User: The target is ribose 5-phosphate isomerase B from an Elusimicrobiota bacterium: MRKASSIIAIGSDHAGWALKNTLLRFLSRRGFRVLNFGCDNDQTRVDYPDYAKSVALAVHRKKADMGVLCCGTGIGMSIAANKIPGIRAAVVWNQRSATLAKEHNAANILCLSGRLLSIPQAKRSLLAFLSAEVSTEPRHKKRIKKIAALERNHQ
The starting minibinder is: MNFEDDGDFLFDEEEQLEDVADEMILVMSQNKEQYKNLMDFKDGKLTDEELKEKAAAYFFENPEKLPSSMLKLFKKYLPEILDLFIKFLKIAFQ

Predicted starting complex, target first:
């Protein structure tokens, strides 16, 4: 069974809002349920870590199966999201990096640059991430467990 | 180096025109003056036609801001792309 009915949390800062809106429409057309955490036409001012937190908490609490964060480079969003336990946010820039983020790193949040990616590049990266499956190879499983252990050891 | 040159389309021609409209919004959102134009439109300070004129002028003056495949479609299907551009902005600002 395809996971097209999966729940995806999406968010952005002001630099990524255009990309976010494009991807929201794109995912909705493909049958995904998309939870939009902003930033939108709301005049309330918030900083990018607030949007990263909202998406990451939705994934952490299993309200969404995965997340998408859009900003200028994606770097700040990934740093902020990765502070939430259980979150593996990855900045990707093409189909291959998106596939590897899922397969090797079990990424559950995809961070995309509105500044560095064209719309087709972002769509291709997102589709590659959605299509990829987490690797069953022991070396990748071991490394993911070590990442998780860092969270427990440094509370 | 221009990462935007990997502008190959994923889908049919209709979606290709939509991608151009979305790319225009994305590019304008990254430029201070053009971002102000988008917000002025959101705030009702610009009409549909006023924003279309500003957007068209911007990309004619700055053709390198669109991947060459998109620029080709932009020039060929300008009225249709500008209609989609406005449509998508209205959806975004709802």
């Amino acid at each position: 069974m395809r996971k097209a009915s999966s729940i995806i949390a999406i968010g952005s800062d002001h630099a990524g809002w255009a990309l976010k809106n494009t991807l929201l429409r794109f995912l909705s057309r493909r049958g995904f349920r998309v939870l939009n955490f902003g930033c939108d036409n709301d005049q309330t001012r918030v900083d990018y870590p607030d949007y990263a937190k909202s998406v990451a908490l939705a994934v952490h609490r299993k309200k969404a199966d995965m997340g998408v964060l859009c900003c200028g480079t994606g770097i700040g969003m990934s740093i902020a999201a990765n502070k939430i336990p259980g979150i593996r946010a990855a900045v990707v820039w093409n189909q291959r990096s998106a596939t590897l983020a899922k397969e090797h790193n079990a990424a559950n949040i995809l961070c995309l640059s509105g500044r560095l990616l064209s719309i087709p590049q972002a769509k291709r990266s997102l589709l590659a991430f959605l299509s990829a499956e987490v690797s069953t190879e022991p070396r990748h499983k071991k490394r993911i467990k070590k990442i998780a252990a860092l969270e427990r050891n440094h509370q | 180096m221009n990462f935007e040159d990997d502008g190959d389309f994923l889908f049919d021609e209709e979606e290709q025109l939509e991608d151009v409209a979305d790319e225009m919004i994305l590019v304008m959102s990254q430029n201070k003056e053009q971002y102000k134009n988008l917000m002025d439109f959101k705030d009702g300070k610009l009409t549909d036609e006023e924003l279309k004129e500003k957007a068209a002028a911007y990309f004619f003056e700055n053709p390198e801001k669109l991947p060459s495949s998109m620029l080709k479609l932009f020039k060929k299907y300008l009225p249709e792309i500008l209609d989609l551009f406005i449509k998508f902005l209205k959806i975004a600002f709802q």
How does it sit?

Model: All structures and binding effects here are computed, not measured. The binder's first helix lays acidic side chains against target Arg25, Arg29 and Lys123, and Leu26 against target Ala18, Gly114 and Ile119. Binder Ser29, Leu38 and Phe93 gather around target Trp17. Substitutions below are always in the binder.

User: What does D22Y do? Asp22 hydrogen-bonds to target Thr22, touches Ile119 and forms a salt bridge with Arg25.

Model: The predicted effect is strongly negative, and no reliable placement emerges. Tyrosine removes the charge and probably crowds a site suited to a small acid.

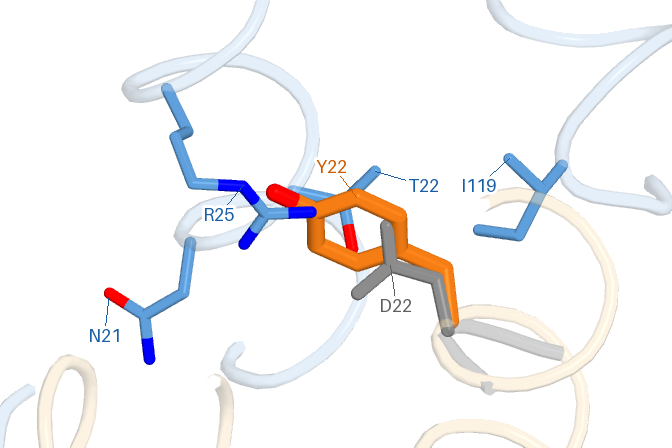
D22Y overlaid on the earlier pose near target Thr22, Arg25 and Ile119, with the old side chain gray, the new orange and target residues blue. Each close-up shows one of several predicted models, with close polar atoms joined by dashes; the discussion ignores those that don't recur across predictions.

User: And D19N? Asp19 forms a salt bridge with target Lys123.

Model: Predicted binding is improved, making this the current lead. Asn19 hydrogen-bonds to Lys123 and rests against target Ile119 and Pro120, while binder Phe11 gains target Pro120, Lys123 and Arg124. A neutral amide may suit those nonpolar neighbours better.

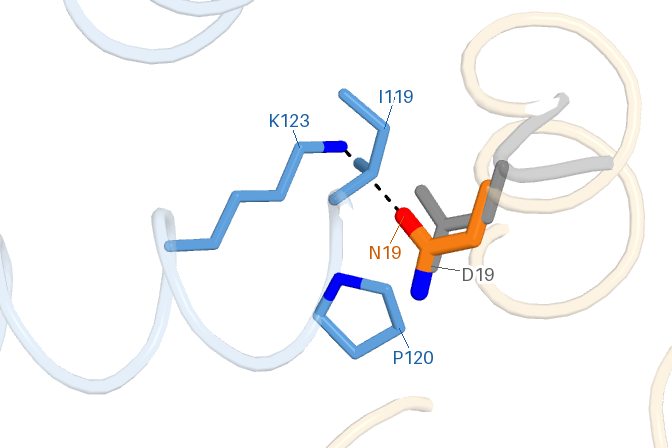
D19N with target Ile119, Pro120 and Lys123.

User: What about D5E+E23D? Asp5 hydrogen-bonds to target Gln121; Glu23 touches target Ser118 and Ile119, hydrogen-bonding to the latter's backbone.

Model: The modelled interface deteriorates sharply. Glu5 loses Gln121 and only grazes target Arg124, while Asp23 keeps the old contacts. The lost hydrogen bond may matter, but neither substitution is isolated.

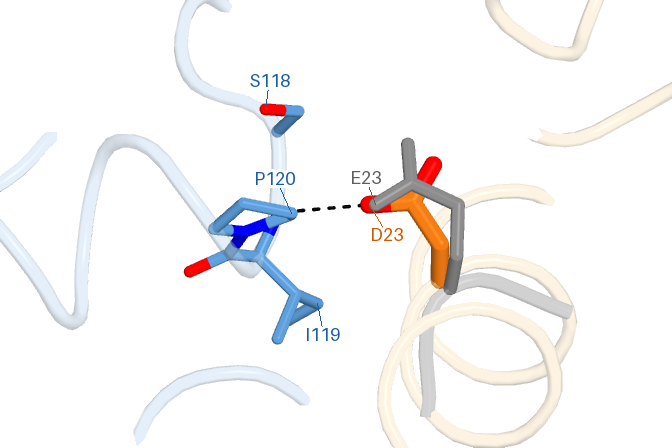
E23D with target Ser118, Ile119 and Pro120.

User: How does L10E+Y35W fare? Leu10 lies against target Arg124, and Tyr35 has no consistent partner.

Model: The modelled interface improves, and both substitutions join the current lead. Trp35 reaches target Trp17, plausibly through its larger ring. Glu10 loses Arg124, but nearby loop residues gain hydrogen bonds to target Gln95, Arg96 and Arg124. Credit cannot be divided.

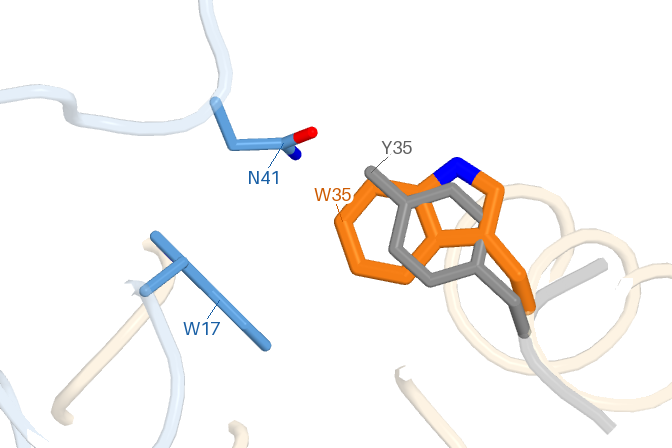
Y35W with target Trp17 and Asn41.

User: And E4L+F11I+E23N? Glu4 brushes target Gln121, Phe11 covers Pro120, Lys123 and Arg124, and Glu23 meets Ser118 and Ile119.

Model: Predicted binding is reduced. Leu4 and Ile11 find no lasting partners, Asn23 keeps only Ile119, and the loop's new hydrogen bonds vanish. Losing the phenyl ring may loosen the loop, though the effects are mixed together.

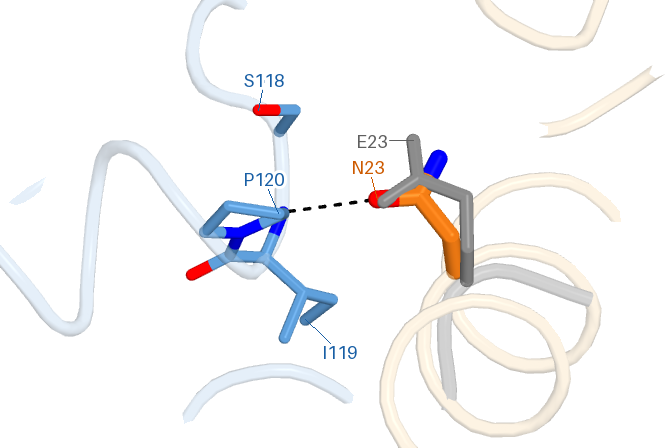
E23N with target Ser118, Ile119 and Pro120.

User: What of D8N? Asp8's backbone hydrogen-bonds to target Gln95.

Model: Predicted binding is essentially unchanged, so the current lead stays. Asn8 adds another hydrogen bond to Gln95, perhaps offset by binder Ile91 losing target Arg25.

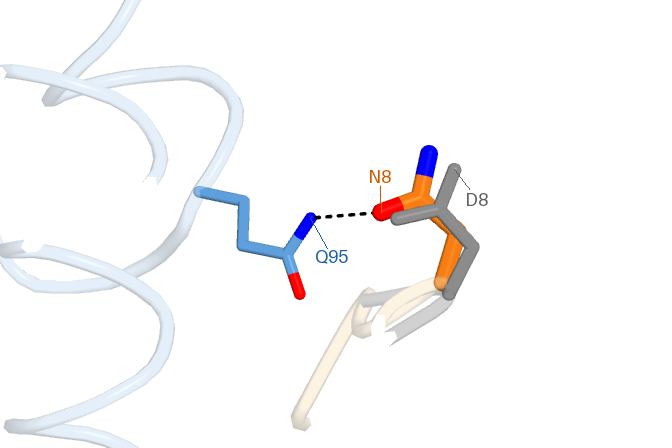
D8N with target Gln95.

User: And M39R? Met39 grazes target Asn41.

Model: The predicted effect is neutral, and the substitution is not kept. Arg39 also only skims Asn41, suggesting a peripheral position.

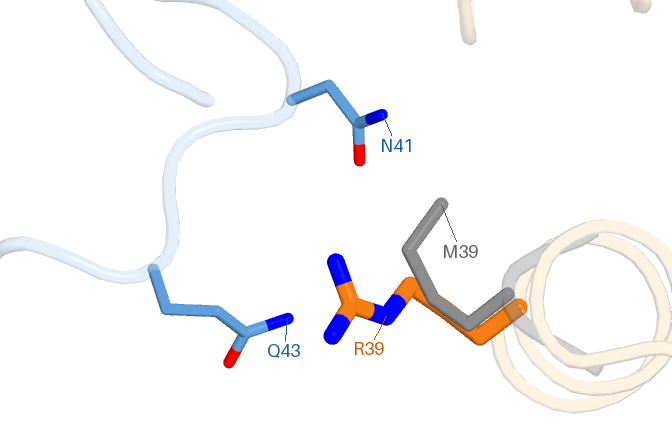
M39R with target Asn41 and Gln43.

User: What happens with F88A? Phe88 leans on target Arg25.

Model: The predicted effect is negative. Ala88 scarcely reaches Arg25, and binder Asp22 loses its hydrogen bond to target Thr22. A broad ring probably supports the arginine as a methyl group cannot.

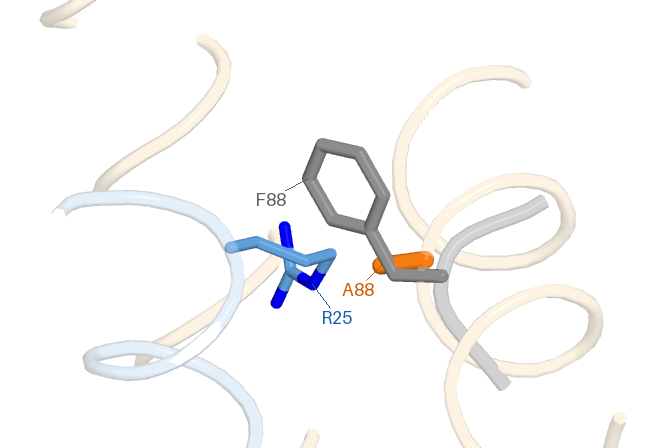
F88A with target Arg25.

User: And L89F? Leu89 lightly contacts target Trp17.

Model: Predicted binding is greatly reduced. Phe89 has no stable target contact, the binder shifts, and its Glu15 loses target Lys123. The extra bulk may disturb the binder's own packing.

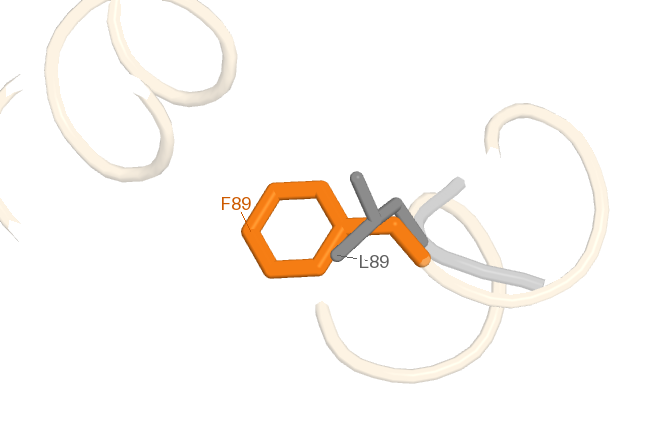
L89F, with the old binder overlaid on the new pose.

User: How about K42I+F88E? Lys42 touches target Asn41, and Phe88 target Arg25.

Model: The predicted effect is severely negative, with no dependable pose. Glutamate might seem a match for arginine, but it sacrifices the ring; Ile42 could also be responsible.

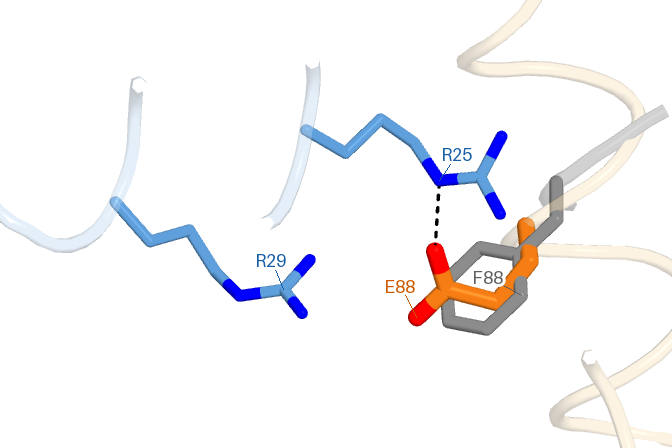
F88E with target Arg25 and Arg29.

User: And E18Q+L26I+F88M? Glu18 pairs with target Arg29, Leu26 nestles among Ala18, Gly114 and Ile119, and Phe88 meets Arg25.

Model: The modelled interface deteriorates badly, leaving the placement uncertain. Charge, branching and aromaticity change together, so any could be the cause.

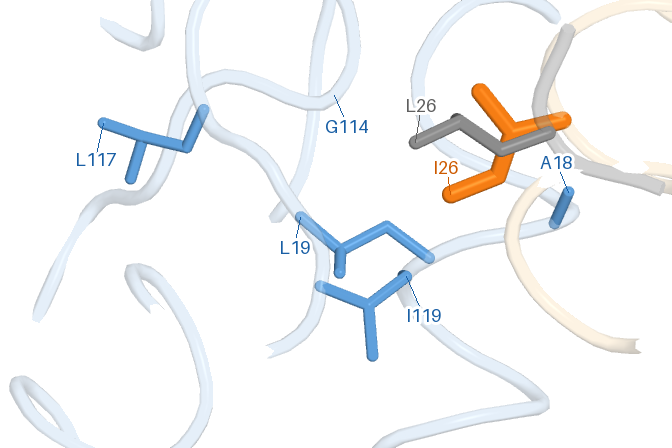
L26I with target Ala18, Gly114 and Ile119.

User: What about W35V+M70D? Trp35 contacts target Trp17, and Met70 target Pro120.

Model: Predicted binding is much reduced. Both contacts disappear and the binder moves. Valine is probably too short, and aspartate too polar for proline's ring, though their shares are unknown.

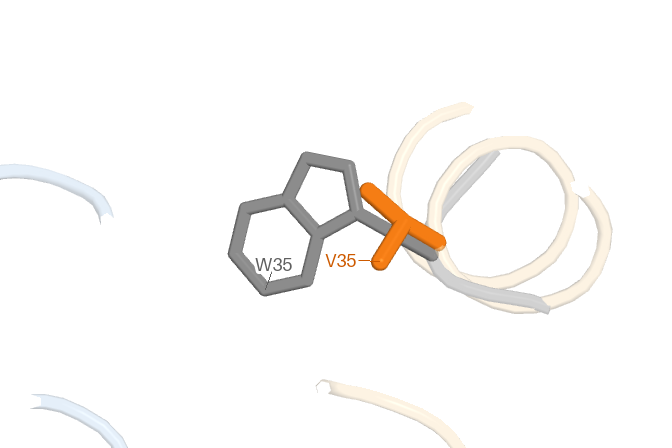
W35V, with the old binder overlaid on the new pose.

User: And D8N+E10L+E23Q? Asp8's backbone bonds to target Gln95, Glu10 has no regular partner, and Glu23 meets target Ser118 and Ile119.

Model: The predicted effect is positive, and this variant becomes the current lead. Restored Leu10 regains target Arg124, and binder Asn8 and Asp6 settle against target Pro120, as loop bonds to Gln95 and Arg96 go. Gln23 preserves glutamate's contacts. Removing negative charges may help the loop lie against this patch, but D8N alone was neutral and the others are not isolated.

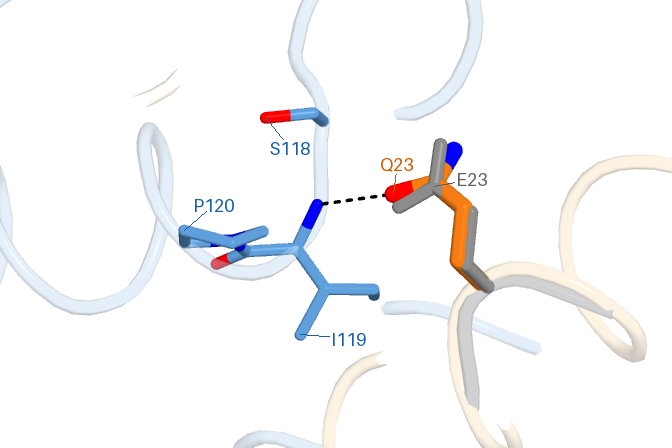
E23Q with target Ser118, Ile119 and Pro120.

User: What does F11R+D22E do? Phe11 covers target Pro120, Lys123 and Arg124; Asp22 engages target Thr22, Arg25 and Ile119.

Model: The modelled interface deteriorates markedly, and the pose changes. Arg11 makes no lasting contact, possibly repelled by the basic patch. Glu22 adds a salt bridge to Lys123 but loses the Thr22 hydrogen bond. Either could contribute.

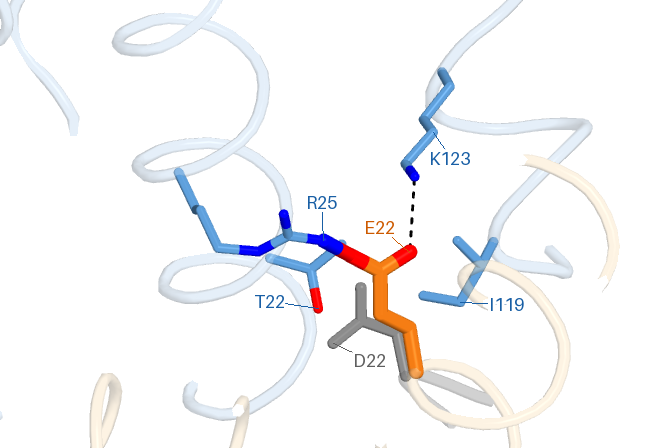
D22E with target Thr22, Arg25, Ile119 and Lys123.

User: And G7E+N19Q+I91Q? Gly7 skims target Pro120 and Arg124, Asn19 contacts Ile119, Pro120 and Lys123, and Ile91 brushes Arg25.

Model: Predicted binding is sharply reduced. Gln19 retains its partners, Glu7 and Gln91 remain marginal, and binder Asp6 loses target Pro120 and Gln121. These contacts do not explain so large a drop.

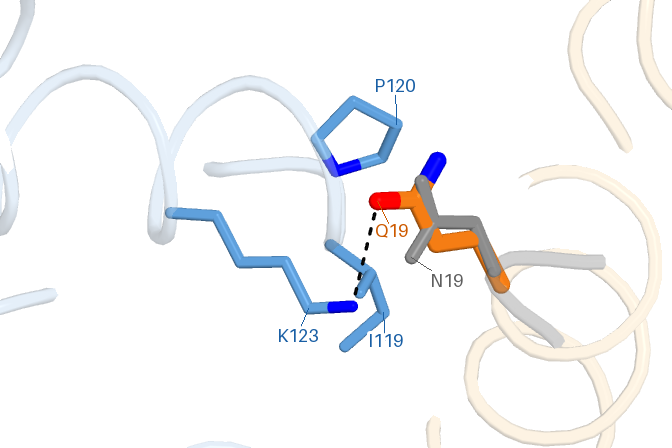
N19Q with target Ile119, Pro120 and Lys123.

User: What about F11H, replacing the ring against target Pro120, Lys123 and Arg124?

Model: The predicted effect is negative. His11 holds none of those contacts, and binder Asp6 and Asn8 also leave Pro120. A smaller, more polar ring seems insufficient to anchor the loop.

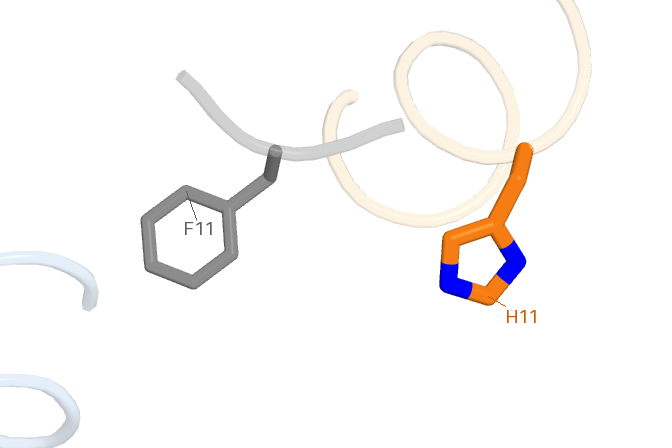
F11H, with the old binder overlaid on the new pose.

User: And I25W+F88Y+F93L? Ile25 grazes target Trp17 and Ala18, Phe88 meets Arg25, and Phe93 meets Trp17.

Model: The modelled interface deteriorates greatly. Trp25 contacts target Ala18 and Asn21, Tyr88 adds a hydrogen bond to Arg29, and Leu93 keeps Trp17. However, binder Asp22 loses its bond to target Thr22, and binder Ser29 leaves Trp17. Added bulk may displace the helix, though no substitution is isolated.

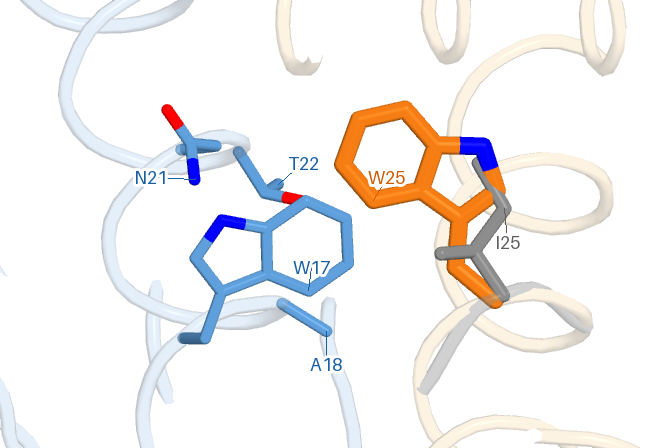
I25W with target Trp17, Ala18, Asn21 and Thr22.

User: What does F11I do alone, where Phe11 touches target Pro120, Lys123 and Arg124?

Model: Predicted binding is reduced. Ile11 loses all three, and binder Asp6 and Asn8 slip off Pro120. Together with histidine, this suggests the site needs a side chain both flat and nonpolar.

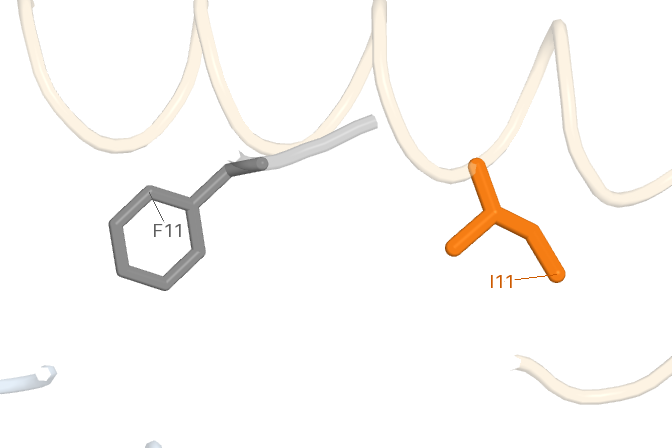
F11I, with the old binder overlaid on the new pose.

User: Which design is best overall?

Model: The one carrying D8N+D19N+E23Q+Y35W, with a confidently modelled interface and predicted binding far better than at the start.
Its sequence is: MNFEDDGNFLFDEEEQLENVADQMILVMSQNKEQWKNLMDFKDGKLTDEELKEKAAAYFFENPEKLPSSMLKLFKKYLPEILDLFIKFLKIAFQ

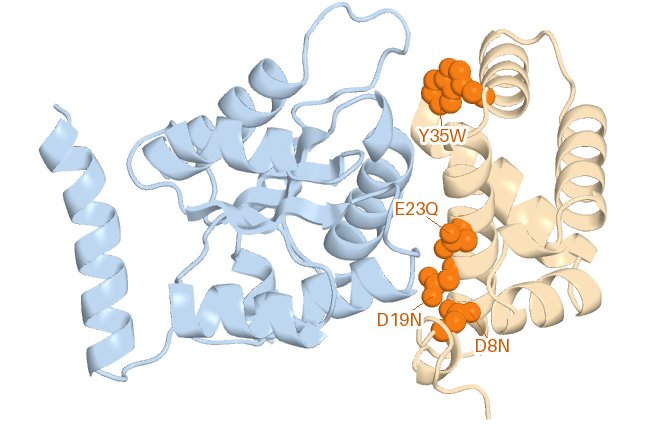
The final complex, with the target pale blue, the binder pale orange and side chains differing from the start as orange spheres.

User: What does this target want from a binder?

Model: The predictions favor Phe11 and a neutral Asn19 against the target's Pro120 and Lys123 patch, a short acid at 22 for target Thr22 and Arg25, and Phe88 beside that arginine. Single substitutions support these choices, and also Leu89.

Less certainly, they favor Trp35 and Phe93 around target Trp17, nonpolar Leu10, Leu26 and Met70, Gln23 hydrogen-bonding to the target's Ile119 backbone, and Glu15 and Glu18 pairing with target Lys123 and Arg29.

They disfavor bulky rings at 22 or 89 and giving up phenylalanine at 11 or 88. Although the target surface is basic, more negative charge or extra contacts do not by themselves improve predicted binding.